Student: The target is an SRPBCC domain-containing protein from Geomonas, possibly just one domain of it: MKMKPVTLETPLQTSFDRVAPLLADFSLYSQWNPVFPRVTPLGDDGRHDLVVHLPGMEIFHVTASLVTAEPGHVFWKSRLFFSGLLAWTFSCRIVTQASDRLLFQQRSEFTGLLAPLFCLALNRPAVSGLEELSRAVRRWGEKGNVRCLKC

The starting binder is a nanobody, numbered sequentially along its chain: QVQLQESGGGLVQPGGSLRLSCAASGFTSTPAIMGWFRQAPGKEREFVAASRLRSGRTNYADSVKGRFTISTDNAKNTVYLQMNSLNSGDTAVYYCAAAMAKPPRVSSSRIYLYWGQGTQVTVSS

How does it sit?

Tutor: All structures and binding outcomes here are model predictions, not measurements. CDR3 makes most of the contacts. Its Met100, Leu113 and Tyr114 gather around target Asp25, Ala101 meets target Phe26, and Arg110 meets target Glu70. Binder Lys102 lies against target Pro41 and forms a salt bridge to target Asp44, a loop residue also reached by Arg52 and Ser55 of CDR2. In CDR1, Thr28 hydrogen-bonds to target Ser27.

Student: What does Arg110Tyr do?

Tutor: It is a large predicted loss. The arginine lies against target Glu70, whereas the tyrosine design cannot be placed reliably. A positive side chain probably suits that acidic neighbor better than a neutral ring. The starting design remains the current lead.

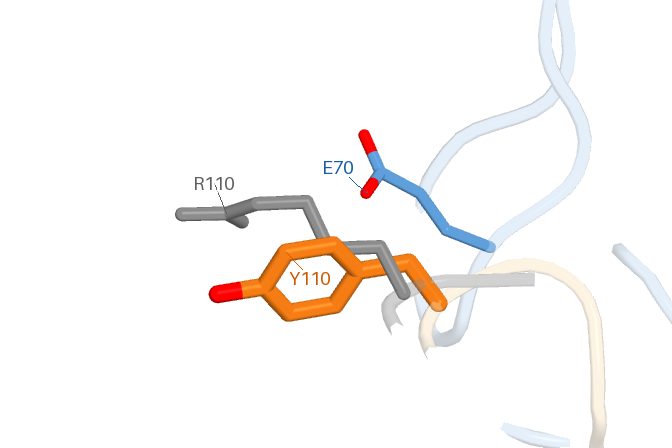
Arg110Tyr beside target Glu70, with the old side chain in gray, the new one in orange and target residues in blue. Here and below, any dashes link polar atoms that lie close in one sampled model; some don't hold up in repeat predictions, and the text doesn't count them.

Student: And Met100Lys?

Tutor: Predicted binding is greatly reduced. Methionine rests against target Asp25, and with lysine the binder's position becomes uncertain. An opposite charge looks attractive, but this spot may need methionine's flexible, nonpolar packing instead.

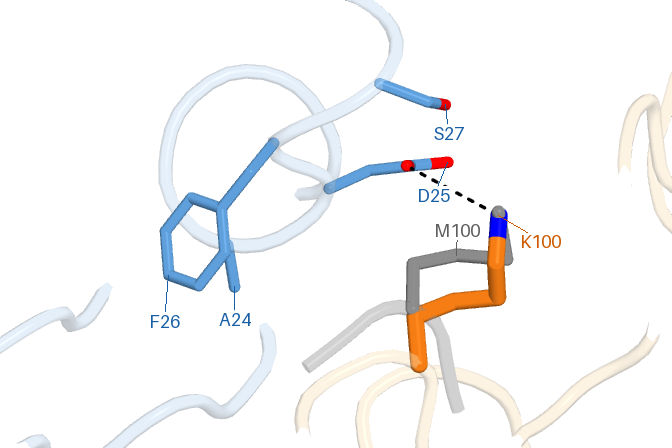
Met100Lys near target Ala24, Asp25, Phe26 and Ser27.

Student: How about Thr28Ser + Arg57Tyr + Leu113Lys?

Tutor: That design is a far poorer predicted binder, with no dependable placement. In the current lead, Thr28 bonds to target Ser27, Arg57 grazes target Asp44, and Leu113 nestles against target Ala24, Asp25 and Pro71. Putting a charge on that largely nonpolar patch could be costly, but the mutations cannot be judged separately.

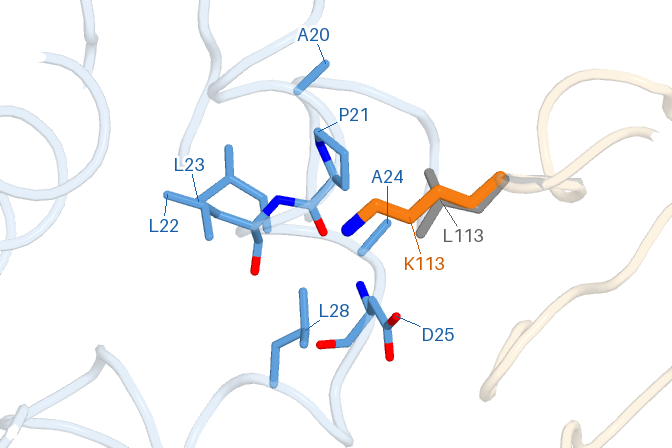
Leu113Lys, laid onto the earlier design's pose, near target Pro21, Ala24 and Asp25.

Student: What happens with Ala101Trp?

Tutor: Predicted binding is essentially unchanged. The tryptophan trades alanine's contact with target Phe26 for the strand residues Leu66, Thr68 and Ala69, and hydrogen-bonds to the Ala69 backbone. The exchange seems to come out even, so alanine stays.

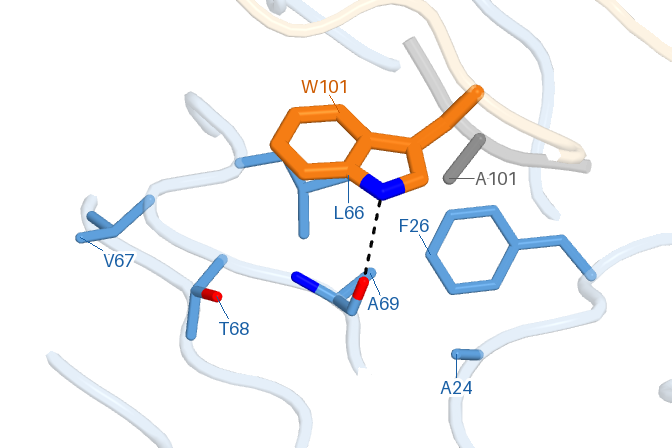
Ala101Trp with target Phe26, Leu66, Thr68 and Ala69.

Student: And Lys102Tyr + Leu113Tyr + Tyr114Phe?

Tutor: Together they are expected to hurt. Tyr102 keeps target Pro41 but loses the salt bridge to Asp44. Tyr113 leaves target Ala24 and Asp25, touching Pro21 and Pro71 and bonding to Asp17. Phe114 lacks the hydroxyl for the bond to target Asp25 and makes no lasting contact. A looser hold around Asp25 is one plausible cause.

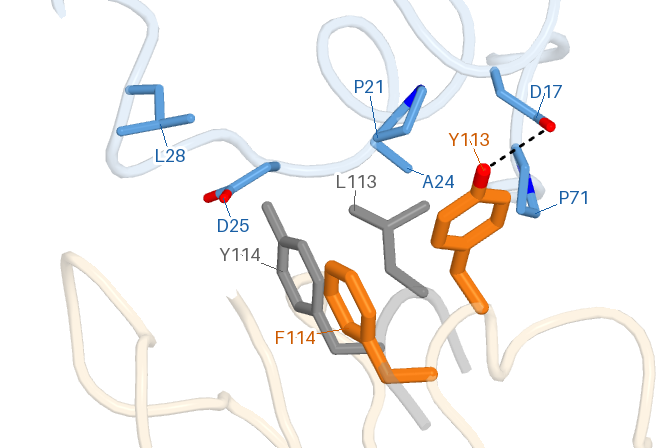
Leu113Tyr and Tyr114Phe near target Asp17, Pro21, Asp25 and Pro71.

Student: What about Lys102Ile by itself?

Tutor: It is a predicted gain and becomes the current lead. The salt bridge goes, but isoleucine fits against both Pro41 and Asp44 of the target. Exposed salt bridges often contribute little because water competes for the charges, so close packing may be worth more here.

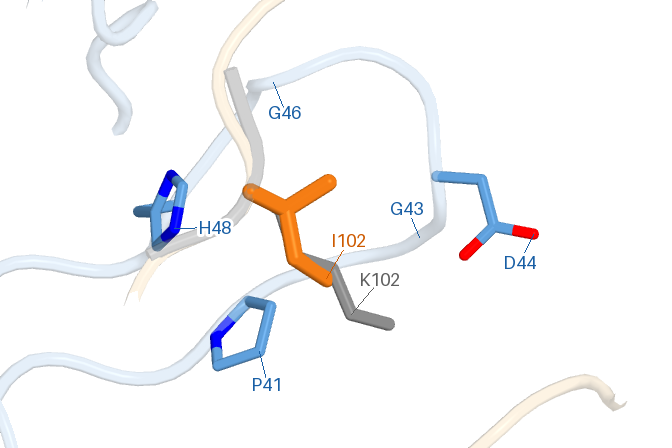
Lys102Ile with target Pro41, Asp44 and His48.

Student: And next door, Pro103Leu?

Tutor: Predicted binding is improved. Proline only brushes target Leu66, while leucine settles against Leu66 and Ala69. That nonpolar contact probably outweighs the loss of the bond from binder Thr28 to target Ser27. The current lead now carries Ile102 and Leu103.

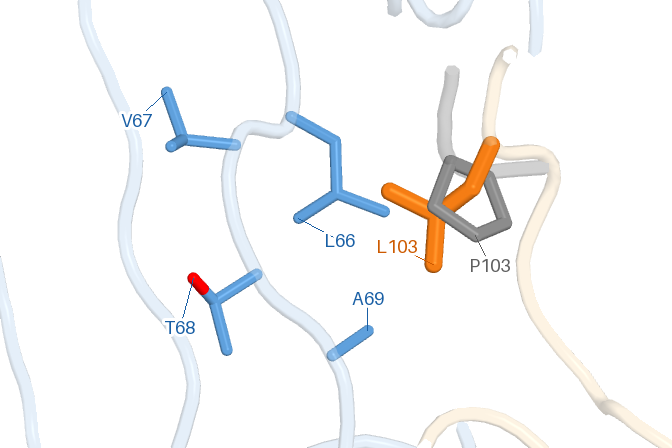
Pro103Leu beside target Leu66, Val67, Thr68 and Ala69.

Student: How does Thr28Pro + Leu53Pro + Ile102His fare?

Tutor: It is a better predicted binder, and all three mutations join the current lead. Position 28 goes from skimming target Ser27 and its neighbors to resting on target Arg147, which binder Val2 now reaches too. Position 53 has no stable contact either way, and His102 keeps target Pro41 while giving up Asp44.

Elsewhere, binder Met100 gains a backbone-to-backbone hydrogen bond with target Phe26, Leu103 adds target Thr68, and Leu113 loses a contact with target Glu70. The binder seems to settle slightly differently, and no single mutation can take the credit.

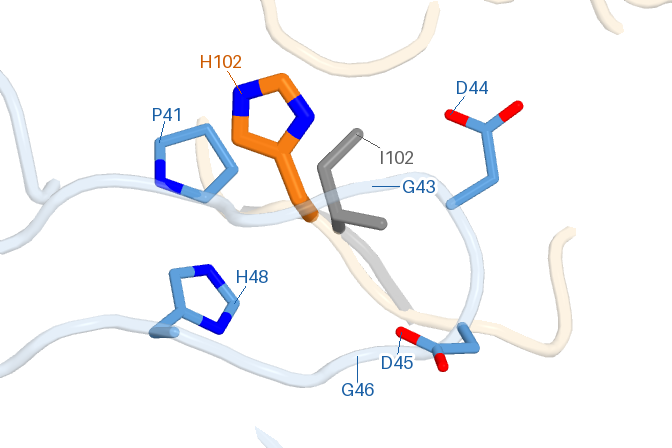
Ile102His with target Pro41, Asp44 and His48.

Student: What about Gly26Gln + Met100His + Leu103Gly?

Tutor: The predicted loss is large. Gln26 lacks even glycine's faint contact with target Arg147. His100 still meets target Asp25 but loses the backbone bond to Phe26, and Gly103 gives up the target's Leu66 strand. Binder Val2 and Pro28 also leave target Arg147, and binder Arg54 leaves target Pro41. The damage is too widespread to assign to one mutation.

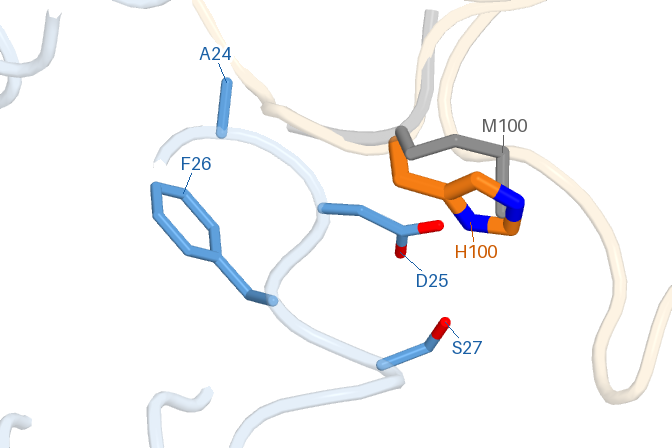
Met100His near target Ala24, Asp25, Phe26 and Ser27.

Student: And Tyr114Glu?

Tutor: It is predicted to be very harmful, leaving no trustworthy model of the complex. In the current lead, the tyrosine hydrogen-bonds to target Asp25 and leans on target Arg147 and Leu149. Glutamate removes the ring and would bring a negative charge near Asp25, which probably repels it.

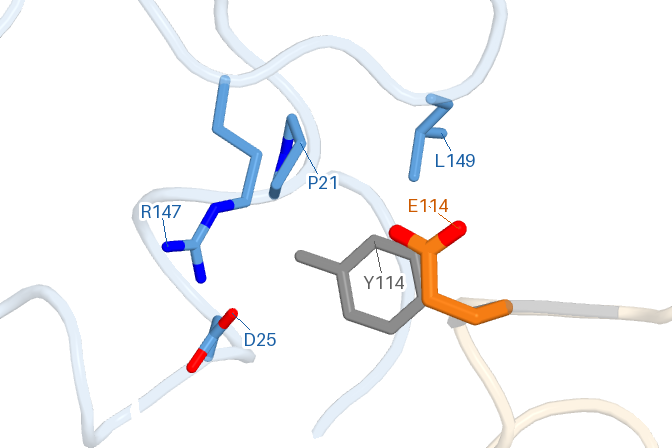
Tyr114Glu, laid onto the earlier design's pose, near target Asp25, Arg147 and Leu149.

Student: What does Arg54His do?

Tutor: It is predicted to be harmless, with no real gain. Histidine drops arginine's contact with target Pro41, while binder Arg52 gains a salt bridge to target Asp44, perhaps compensating. The current lead keeps Arg54.

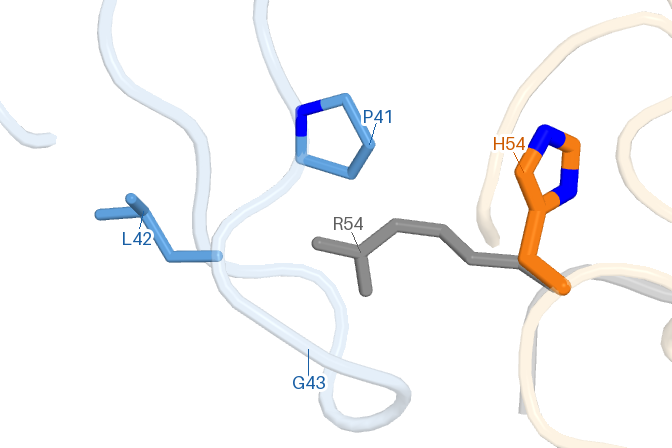
Arg54His near target Pro41, Leu42 and Gly43.

Student: And Ser55Gln + His102Tyr + Leu113Met?

Tutor: Predicted binding is sharply reduced. The mutations replace the serine bonded to target Asp44, the histidine on target Pro41 and the leucine by target Ala24 and Pro71. Each new side chain is longer, so crowding is possible, but the complex is too uncertain to show a cause.

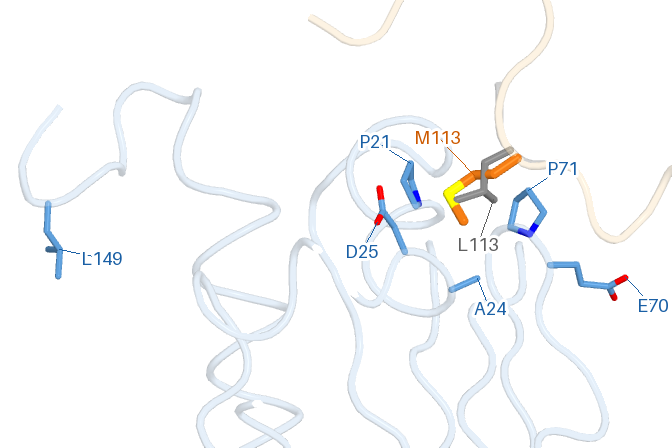
Leu113Met near target Ala24, Asp25 and Pro71.

Student: What happens with Arg52Gly?

Tutor: It makes a poorer predicted binder. Arginine lies along target Asp44, and glycine has no side chain to replace it. The binder's Val2 and Pro28 lose target Arg147, and its Arg54 loses target Pro41, suggesting that Arg52 helps steady the whole arrangement.

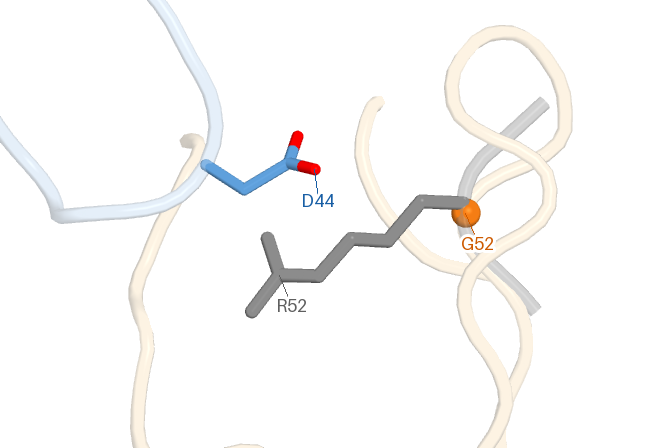
Arg52Gly beside target Asp44.

Student: And Leu103Lys?

Tutor: That is expected to hurt. Lysine keeps target Leu66 and bonds to the Val67 backbone, but gives up Thr68 and Ala69. The binder's Val2, Pro28 and Arg54 again lose their contacts. This uncharged stretch of strand seems to favor leucine's nonpolar bulk over a new hydrogen bond.

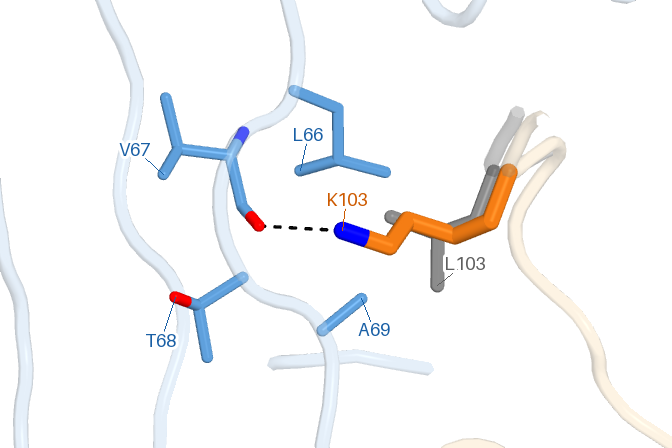
Leu103Lys with target Leu66, Val67, Thr68 and Ala69.

Student: How about Pro28Thr + Met100Leu + His102Tyr?

Tutor: It brings a large predicted loss. Thr28 leaves target Arg147 and only grazes Ser27. Leu100 stays by target Asp25 without the backbone bond to Phe26, while Tyr102 keeps target Pro41. Binder Val2 and Arg54 lose their contacts, and Leu103 loses target Ala69. Much of what appeared alongside Pro28 is undone, though blame cannot be divided.

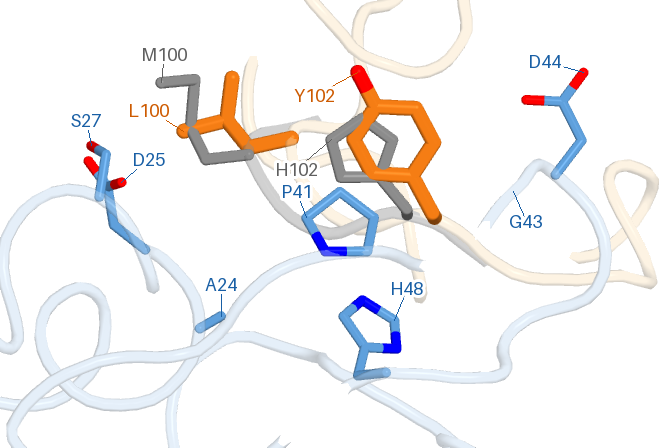
His102Tyr and Met100Leu near target Asp25, Pro41 and Asp44.

Student: And Arg52His + Ala101Trp + Tyr114Glu?

Tutor: The design is a much poorer predicted binder and cannot be positioned reliably. It replaces the residues meeting target Asp44, Phe26 and Asp25, respectively. Tyr114Glu did comparable harm alone and could be explanation enough, while Ala101Trp was neutral in the starting design.

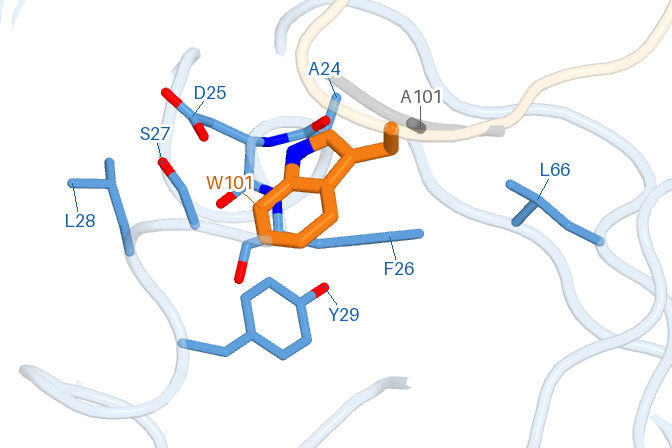
Ala101Trp, laid onto the earlier design's pose, near target Asp25, Phe26 and Leu66.

Student: What about Arg54Tyr + His102Asn + Leu113Gln?

Tutor: They are expected to hurt badly, and no clear binding arrangement emerges. Arg54 and His102 both touch target Pro41 in the current lead, and Leu113 covers target Ala24 and Pro71. Polar amides may serve those nonpolar surfaces poorly, but no mutation is isolated.

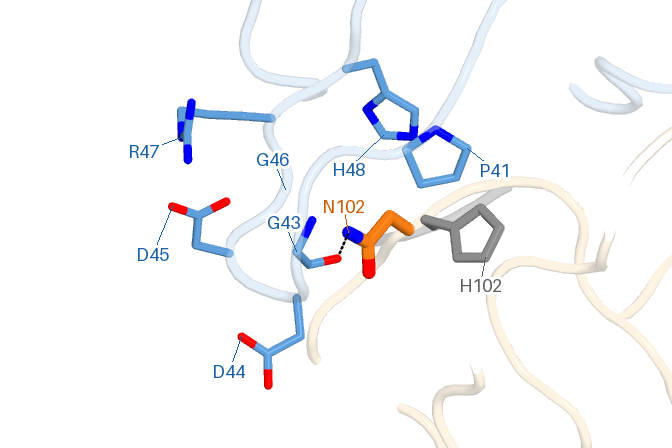
His102Asn near target Pro41, Asp44 and His48.

Student: Which design comes out best overall?

Tutor: The one carrying Thr28Pro + Leu53Pro + Lys102His + Pro103Leu. It is a far better predicted binder than the start, with a confidently modelled interface: QVQLQESGGGLVQPGGSLRLSCAASGFPSTPAIMGWFRQAPGKEREFVAASRPRSGRTNYADSVKGRFTISTDNAKNTVYLQMNSLNSGDTAVYYCAAAMAHLPRVSSSRIYLYWGQGTQVTVSS

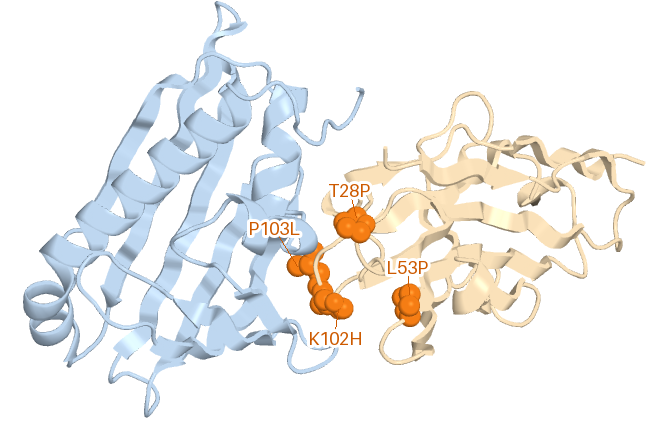
The final complex, with the target in pale blue, the binder in pale orange and side chains that differ from the start as orange spheres.

Student: So what does this target want from a binder?

Tutor: The predictions favor nonpolar packing supported by well-placed polar contacts. In CDR3, they favor leucine at 103 against the target's Leu66 strand, methionine at 100 by target Asp25 and Phe26, and tyrosine at 114, bonding to Asp25 with its ring against Arg147 and Leu149. Position 102 should cover target Pro41 and needs no salt bridge: isoleucine helps alone, and histidine is part of the best combination. Leucine at 113 and proline at 28 also look favorable, though both are changed only alongside other mutations.

The target's acidic residues Glu70 and Asp44 suit binder Arg110 and Arg52, respectively, with Ser55 and Arg57 also engaging Asp44. Binder positions 54 and 101 each tolerate a substitution without gain.

The predictions argue against lysine at 100 or 103, glutamate at 114, tyrosine at 110 and glycine at 52. Tyrosine at 102 appears only in losing combinations, so it is suspect but unproven.